Shaping a minibinder to a bacterial PIN domain

The surface this binder covers, on a bacterial PIN domain-containing protein, is built from helices and neighbouring loops. It offers exposed isoleucines and aromatic rings, interspersed with charged side chains. Everything said here about structures, contacts and binding outcomes comes from computational prediction rather than measurement.

The target sequence is: MFLLDTHTLIWFLDNDSRLPPSTKEQIESAESVFVSIVSLWEIAIKINIGKLTLKTDFQAIEQNLVTQDISILPIDITAIKVYLDLPLHHRDPFDRIIIAQSIDLDLTIVSGDLQFDAYPVTRLWNI

The starting design, a helical minibinder of 70 residues, is: SKEESKKIGKALAQIPVEVYDMYKDDGGFTKKEAVASAEAAAAEMKRQVSDEETMKEFMKEAKKKGFDIN

Folding the sequences together gives this model.
Amino acid sequence: MFLLDTHTLIWFLDNDSRLPPSTKEQIESAESVFVSIVSLWEIAIKINIGKLTLKTDFQAIEQNLVTQDISILPIDITAIKVYLDLPLHHRDPFDRIIIAQSIDLDLTIVSGDLQFDAYPVTRLWNI
Amino acid sequence: SKEESKKIGKALAQIPVEVYDMYKDDGGFTKKEAVASAEAAAAEMKRQVSDEETMKEFMKEAKKKGFDIN
């Protein structure tokens, strides 16, 4: 069961080659793929302030995820409890919430960010 | 419990502060953009909180930290 980080989600939606083909194939063949609601927040914020442009219209993202059988994870209180105890190895609060959800739900994070390896998570990134 | 709800509410109010600090230190963001990002995060945290006691503490702490939450 996979949980995409925000960059992986963006590259997957835009069919961007920065997502390695082997990792993309693993996402597409996986039985269960998740994204966190915080990735959608981060995307919306960055689009609103002009720091991100997507090929896909932001309003269409939820439908695109449904079509791809990708589920959106809400933030549960149990994940927030994990987040409270996370060490500050990674400064990005959106990524730390994603890490907390990975630990809470025992999900594999799909991310090219090596800083995630400082946490008790399984990370997938096949070049 | 009330004690647990207060702890969680305080922790949630820190997320907008961390968003502000991250973007303020990012060379591609102005201070105004960092504030806007933090306020958007605070508004979203508010929408996700379902527990009344946690919401009460979150709102109290967010206002103390200076975020405009609607």

The binder's first helix lays I8, A11, L12, I15 and V19 against target I77, L84, I80, Y83 and F94, respectively. The following loop meets target I49 and K51, and the second helix covers target W41 and I45. Each variant adds binder mutations to the current lead, which at first is the starting design.

The first variant changes M to K at position 22 and E to M at position 44, and predicted binding remains comparable. M22 rests against target D92 and P93, whereas lysine forms salt bridges with target E42 and D92 and touches F94. M44 gives up a hydrogen bond to target W41 but still packs there and reaches I37. Other contacts shift too, so gains and losses may cancel. Neither mutation is kept.

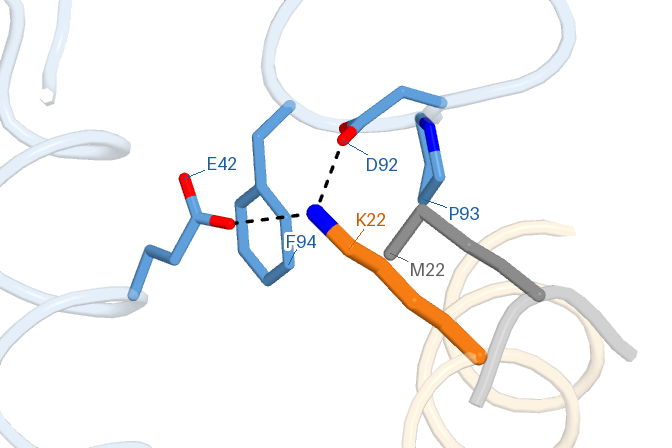
M to K at position 22 is shown with target E42, D92, P93 and F94, with the old side chain gray, the new one orange and target residues blue. Here and below, any dashes link polar atoms that lie close in one sampled model; the text follows the consensus of the predictions, so the two can differ.

The variant with L to Y at position 12 is expected to keep about the affinity of the current lead. Both side chains lie against target I80, suggesting room for a ring but little reward for it. Elsewhere, binder E44 loses its hydrogen bond to target W41. The lead is unchanged.

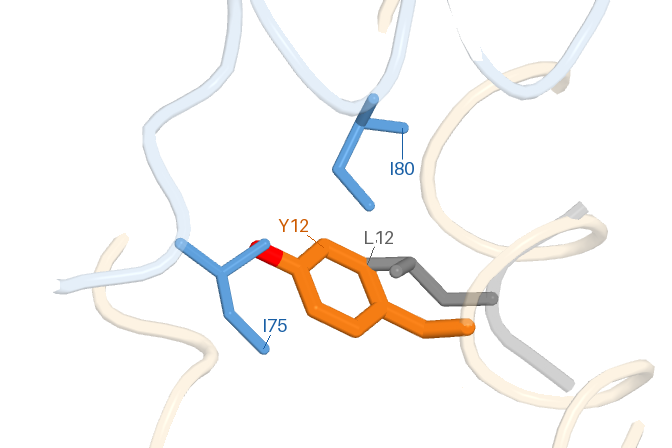
L to Y at position 12 is shown with target I75 and I80.

Combining E to D at position 4, E to V at position 18, E to F at position 33 and E to L at position 44 gives a predicted loss of affinity. The first three glutamates form salt bridges with target K81, R96 and K51, while E18 and E44 hydrogen-bond to target Y83 and W41. The variant cannot be placed reliably and is dropped. Disrupting those polar pairings is a plausible cause, though no single mutation can be blamed.

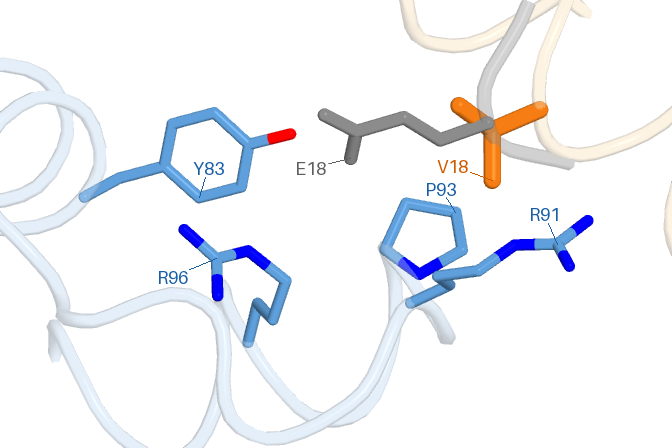
E to V at position 18 is shown with target Y83, R91, P93 and R96.

If the binder takes on A to S at position 36, its predicted engagement with the target is roughly preserved. This second-helix alanine only grazes target I49, so a small change may matter little, although the variant's placement is uncertain. Alanine stays.

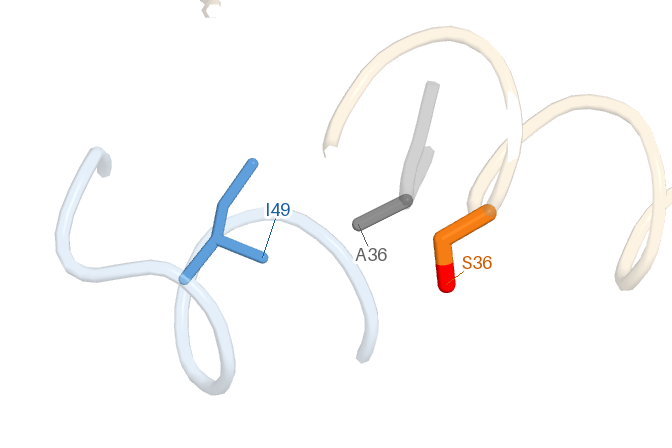
A to S at position 36 is shown with target I49.

With M to F at position 22 and A to E at position 36 installed, the design is predicted to be a superior binder and becomes the current lead. F22 keeps methionine's contacts with target D92 and P93 and adds R91, while E36 still only brushes target I49. Binder D26 gains a salt bridge to target R91, and binder G28 loses its backbone hydrogen bond to target K51. A flat ring suits proline and arginine surfaces, but the two mutations' effects cannot be separated.

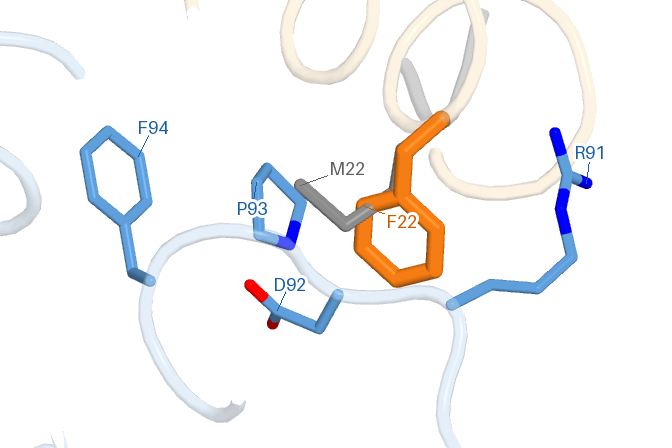
M to F at position 22 is shown with target R91, D92, P93 and F94.

Predicted binding deteriorates after a change of F to V at position 29. The binder's loop phenylalanine lies across target I49 and K51. No dependable pose emerges for valine, which is probably too short to cover both, and F29 is retained.

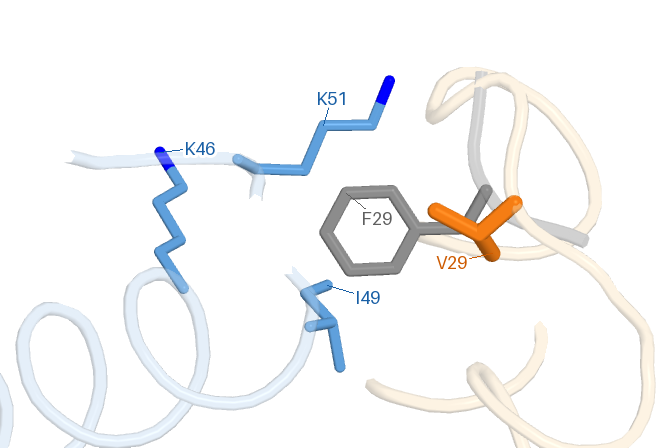
F to V at position 29 is shown with target K46, I49 and K51.

The variant with E to K at position 44 is expected to gain affinity, and it takes over as the current lead. The glutamate it replaces contacts only target W41, while lysine contacts both W41 and I45. Lysine has a long hydrocarbon stem beneath its charge, which may let it span these two nonpolar residues.

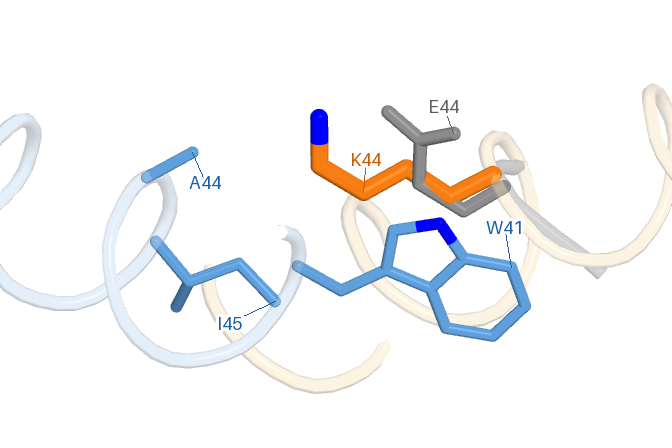
E to K at position 44 is shown with target W41, A44 and I45.

Changing L to I at position 12, E to Y at position 18, D to P at position 21 and D to T at position 26 brings a large predicted loss of affinity. The mutations remove side chains that hydrogen-bond to target Y83 and pair with target R91, and proline may distort the first helix. Without a reliable pose, these remain inferences. None of the four is kept.

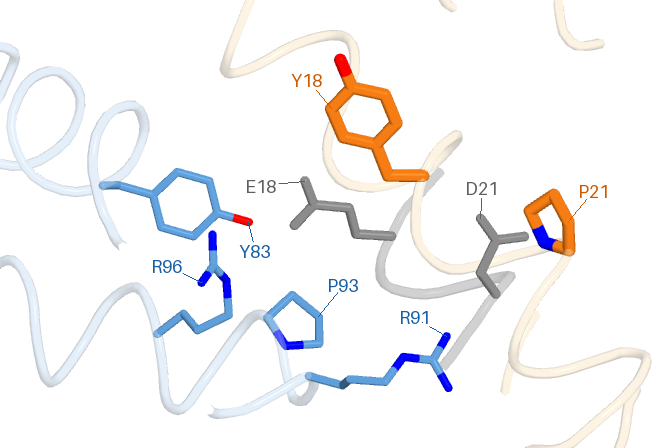
E to Y at position 18 and D to P at position 21 are laid onto the earlier design's pose, with target Y83, R91, P93 and R96.

If the binder takes on A to T at position 41, its engagement is predicted to be enhanced. Alanine scarcely reaches target I45 and F94 from the second helix, whereas threonine settles against F94. The slightly larger side chain probably fills a gap, and it is carried forward.

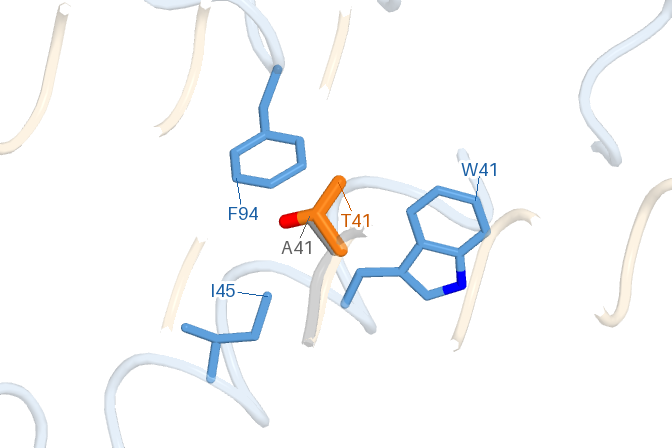
A to T at position 41 is shown with target W41, I45 and F94.

With F to D at position 29 installed, the design is modelled as a far inferior binder and is set aside. Aspartate forms a salt bridge with target K51 but loses the ring's packing against I49 and K51. Together with the valine result, this suggests that the site needs broad nonpolar coverage, which an exposed charge pair cannot replace.

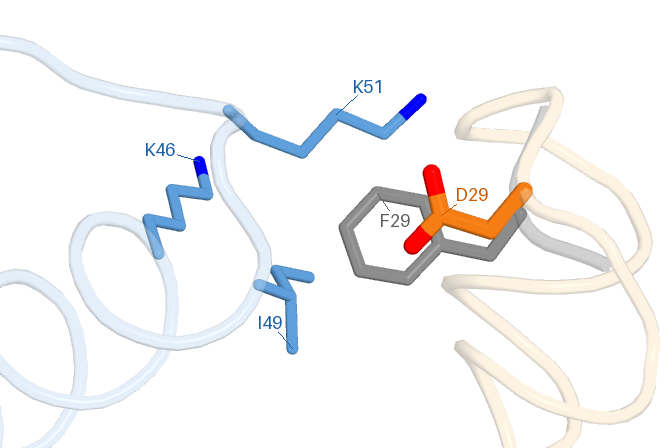
F to D at position 29 is shown with target K46, I49 and K51.

After a change of K to L at position 44, computed binding deteriorates sharply. Leucine keeps target W41 but exchanges I45 for V38. Some contacts appear elsewhere, yet binder T41 leaves target F94, and binder M45 and Q48 leave target W41. The second helix seems to sit differently, so a greasier residue need not fit better. K44 stays.

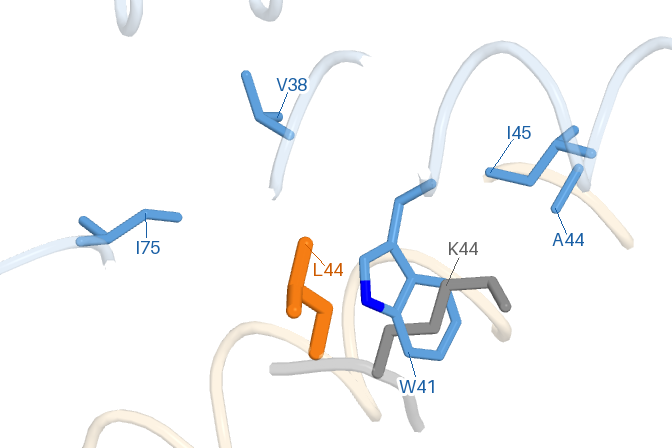
K to L at position 44 is shown with target V38, W41, A44, I45 and I75.

The variant with P to V at position 16 and S to A at position 37 is expected to gain affinity and becomes the current lead. Neither residue at 16 holds a steady target contact, and both at 37 only skim target I45 and I49. Elsewhere, binder K7 now meets target L84, and binder E33 meets target I49. Both replacements suit a helix better than the originals, so the benefit may come through the binder's own structure.

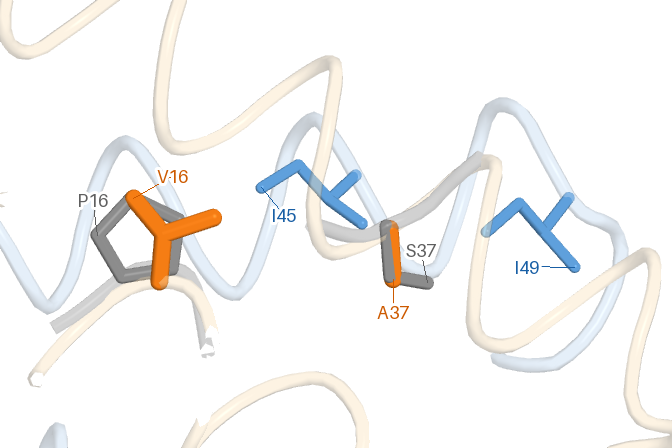
S to A at position 37 and P to V at position 16 are shown with target I45 and I49.

Changing G to P at position 27 gives a large predicted loss of affinity. The loop glycine has no stable target contact and the variant has no trustworthy pose, so contacts do not explain this. The turn may need backbone angles that proline cannot adopt. Glycine is retained.

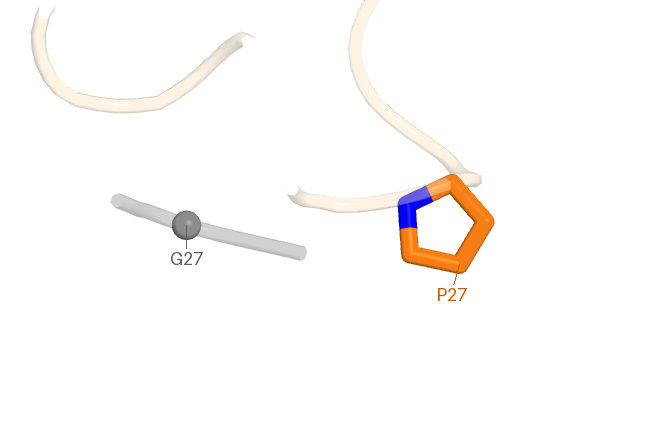
G to P at position 27 is laid onto the earlier design's pose, with no target residue close enough to draw.

If the binder takes on L to V at position 12, Y to S at position 23, E to K at position 33 and T to I at position 41, its predicted engagement is severely impaired. In the lead, Y23 covers target K46 and F94, E33 pairs with target K51, and L12 and T41 meet target I80 and F94. The variant cannot be positioned with confidence and is discarded. Lost packing, charge repulsion and crowding could each contribute.

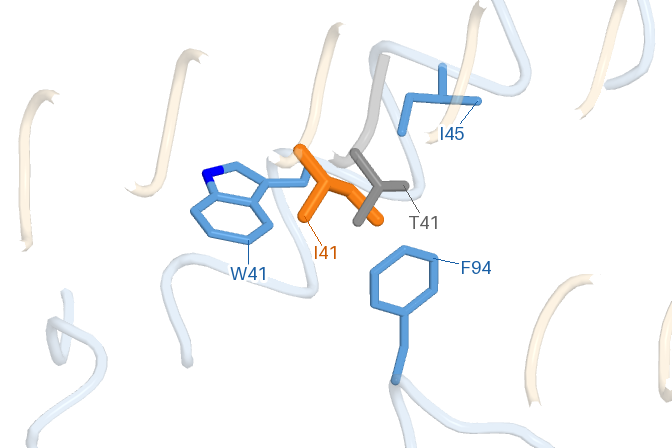
T to I at position 41 is laid onto the earlier design's pose, with target W41, I45 and F94.

With T to I at position 54 installed, the design is predicted to be a far inferior binder, so threonine stays. T54 sits in the third helix without a lasting target contact, and the variant yields no reliable pose. Contacts offer no explanation, though the binder's fold may be affected.

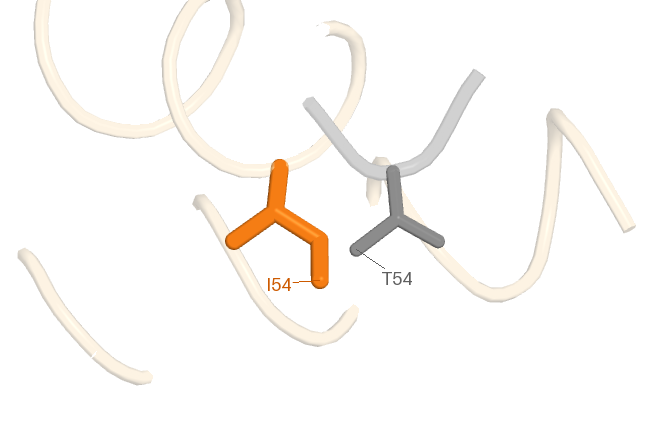
T to I at position 54 is laid onto the earlier design's pose, with no target residue near enough to draw.

After changes of L to Y at position 12, A to S at position 43, M to K at position 55 and I to V at position 69, predicted binding improves, and all four enter the current lead. Y12 rests on target I80 as leucine does, and the other positions make no steady target contact before or after. Tyrosine alone makes little difference in the starting design, so the gain may depend on its companions or the changed background. The contacts do not settle this.

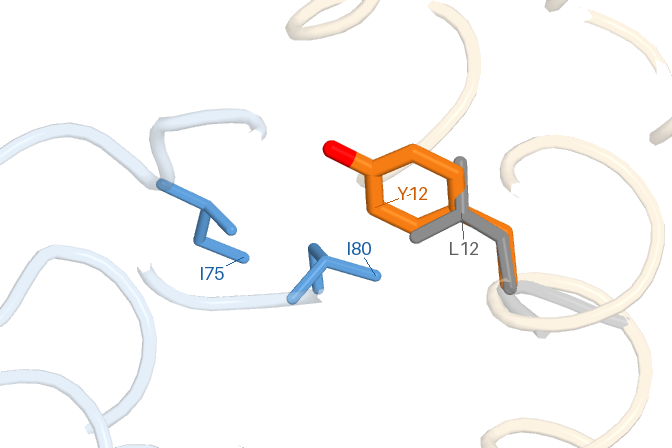
L to Y at position 12 is shown beside target I75 and I80.

The variant with I to L at position 15 and E to W at position 18 is expected to lose much affinity and is not kept. L15 retains target Y83 and I97 and adds P93. W18 lies against target Y83, P93 and R96 but lacks glutamate's hydrogen bond to Y83, and binder D25 loses its salt bridge to target R91. Extra packing apparently fails to repay the polar losses, though either mutation could be responsible.

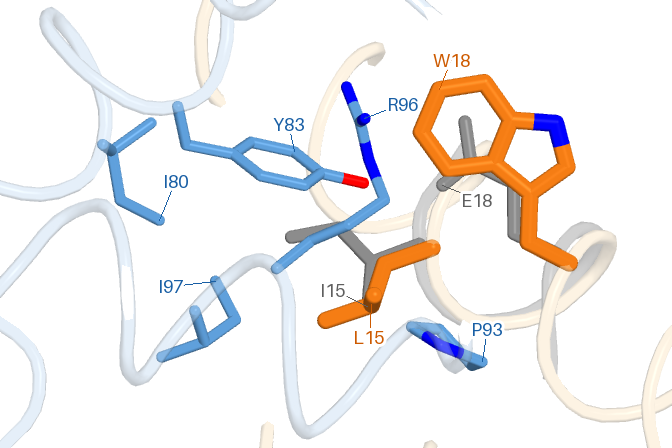
I to L at position 15 and E to W at position 18 are shown with target I80, Y83, P93, R96 and I97.

The best design overall carries Y12, V16, F22, E36, A37, T41, S43, K44, K55 and V69. It is predicted to bind far better than the start, with a confidently modelled interface.

Its sequence is: SKEESKKIGKAYAQIVVEVYDFYKDDGGFTKKEAVEAAEATASKMKRQVSDEETKKEFMKEAKKKGFDVN

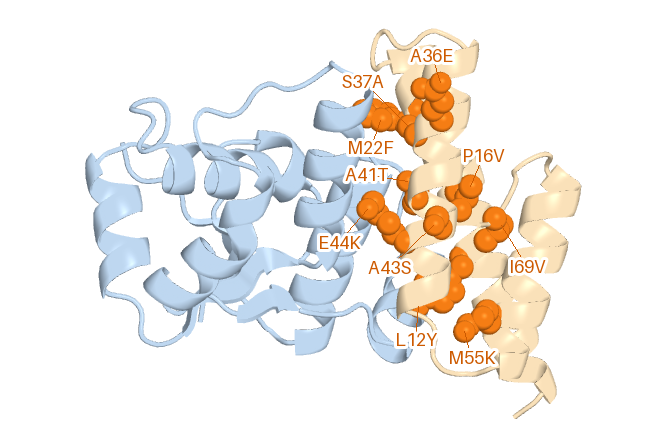
The final complex is shown with the target pale blue, the binder pale orange and side chains that differ from the start as orange spheres.

Against this target, the predictions favor a first helix with nonpolar or aromatic side chains at binder positions 8, 11, 12, 15, 19, 22 and 23. Acidic binder residues complement them: E4 for target K81, E18 for target Y83, D25 and D26 for target R91, and second-helix E33 for target K51. Single mutations give the clearest support for a large ring at binder position 29 over target I49 and K51, a modest threonine at 41 against target F94, and a long lysine at 44 across target W41 and I45. The predictions argue against shrinking F29, placing leucine at 44, proline at 27 or isoleucine at 54. Less certainly, they also disfavor proline within the first helix and trading paired acidic residues for hydrophobic ones.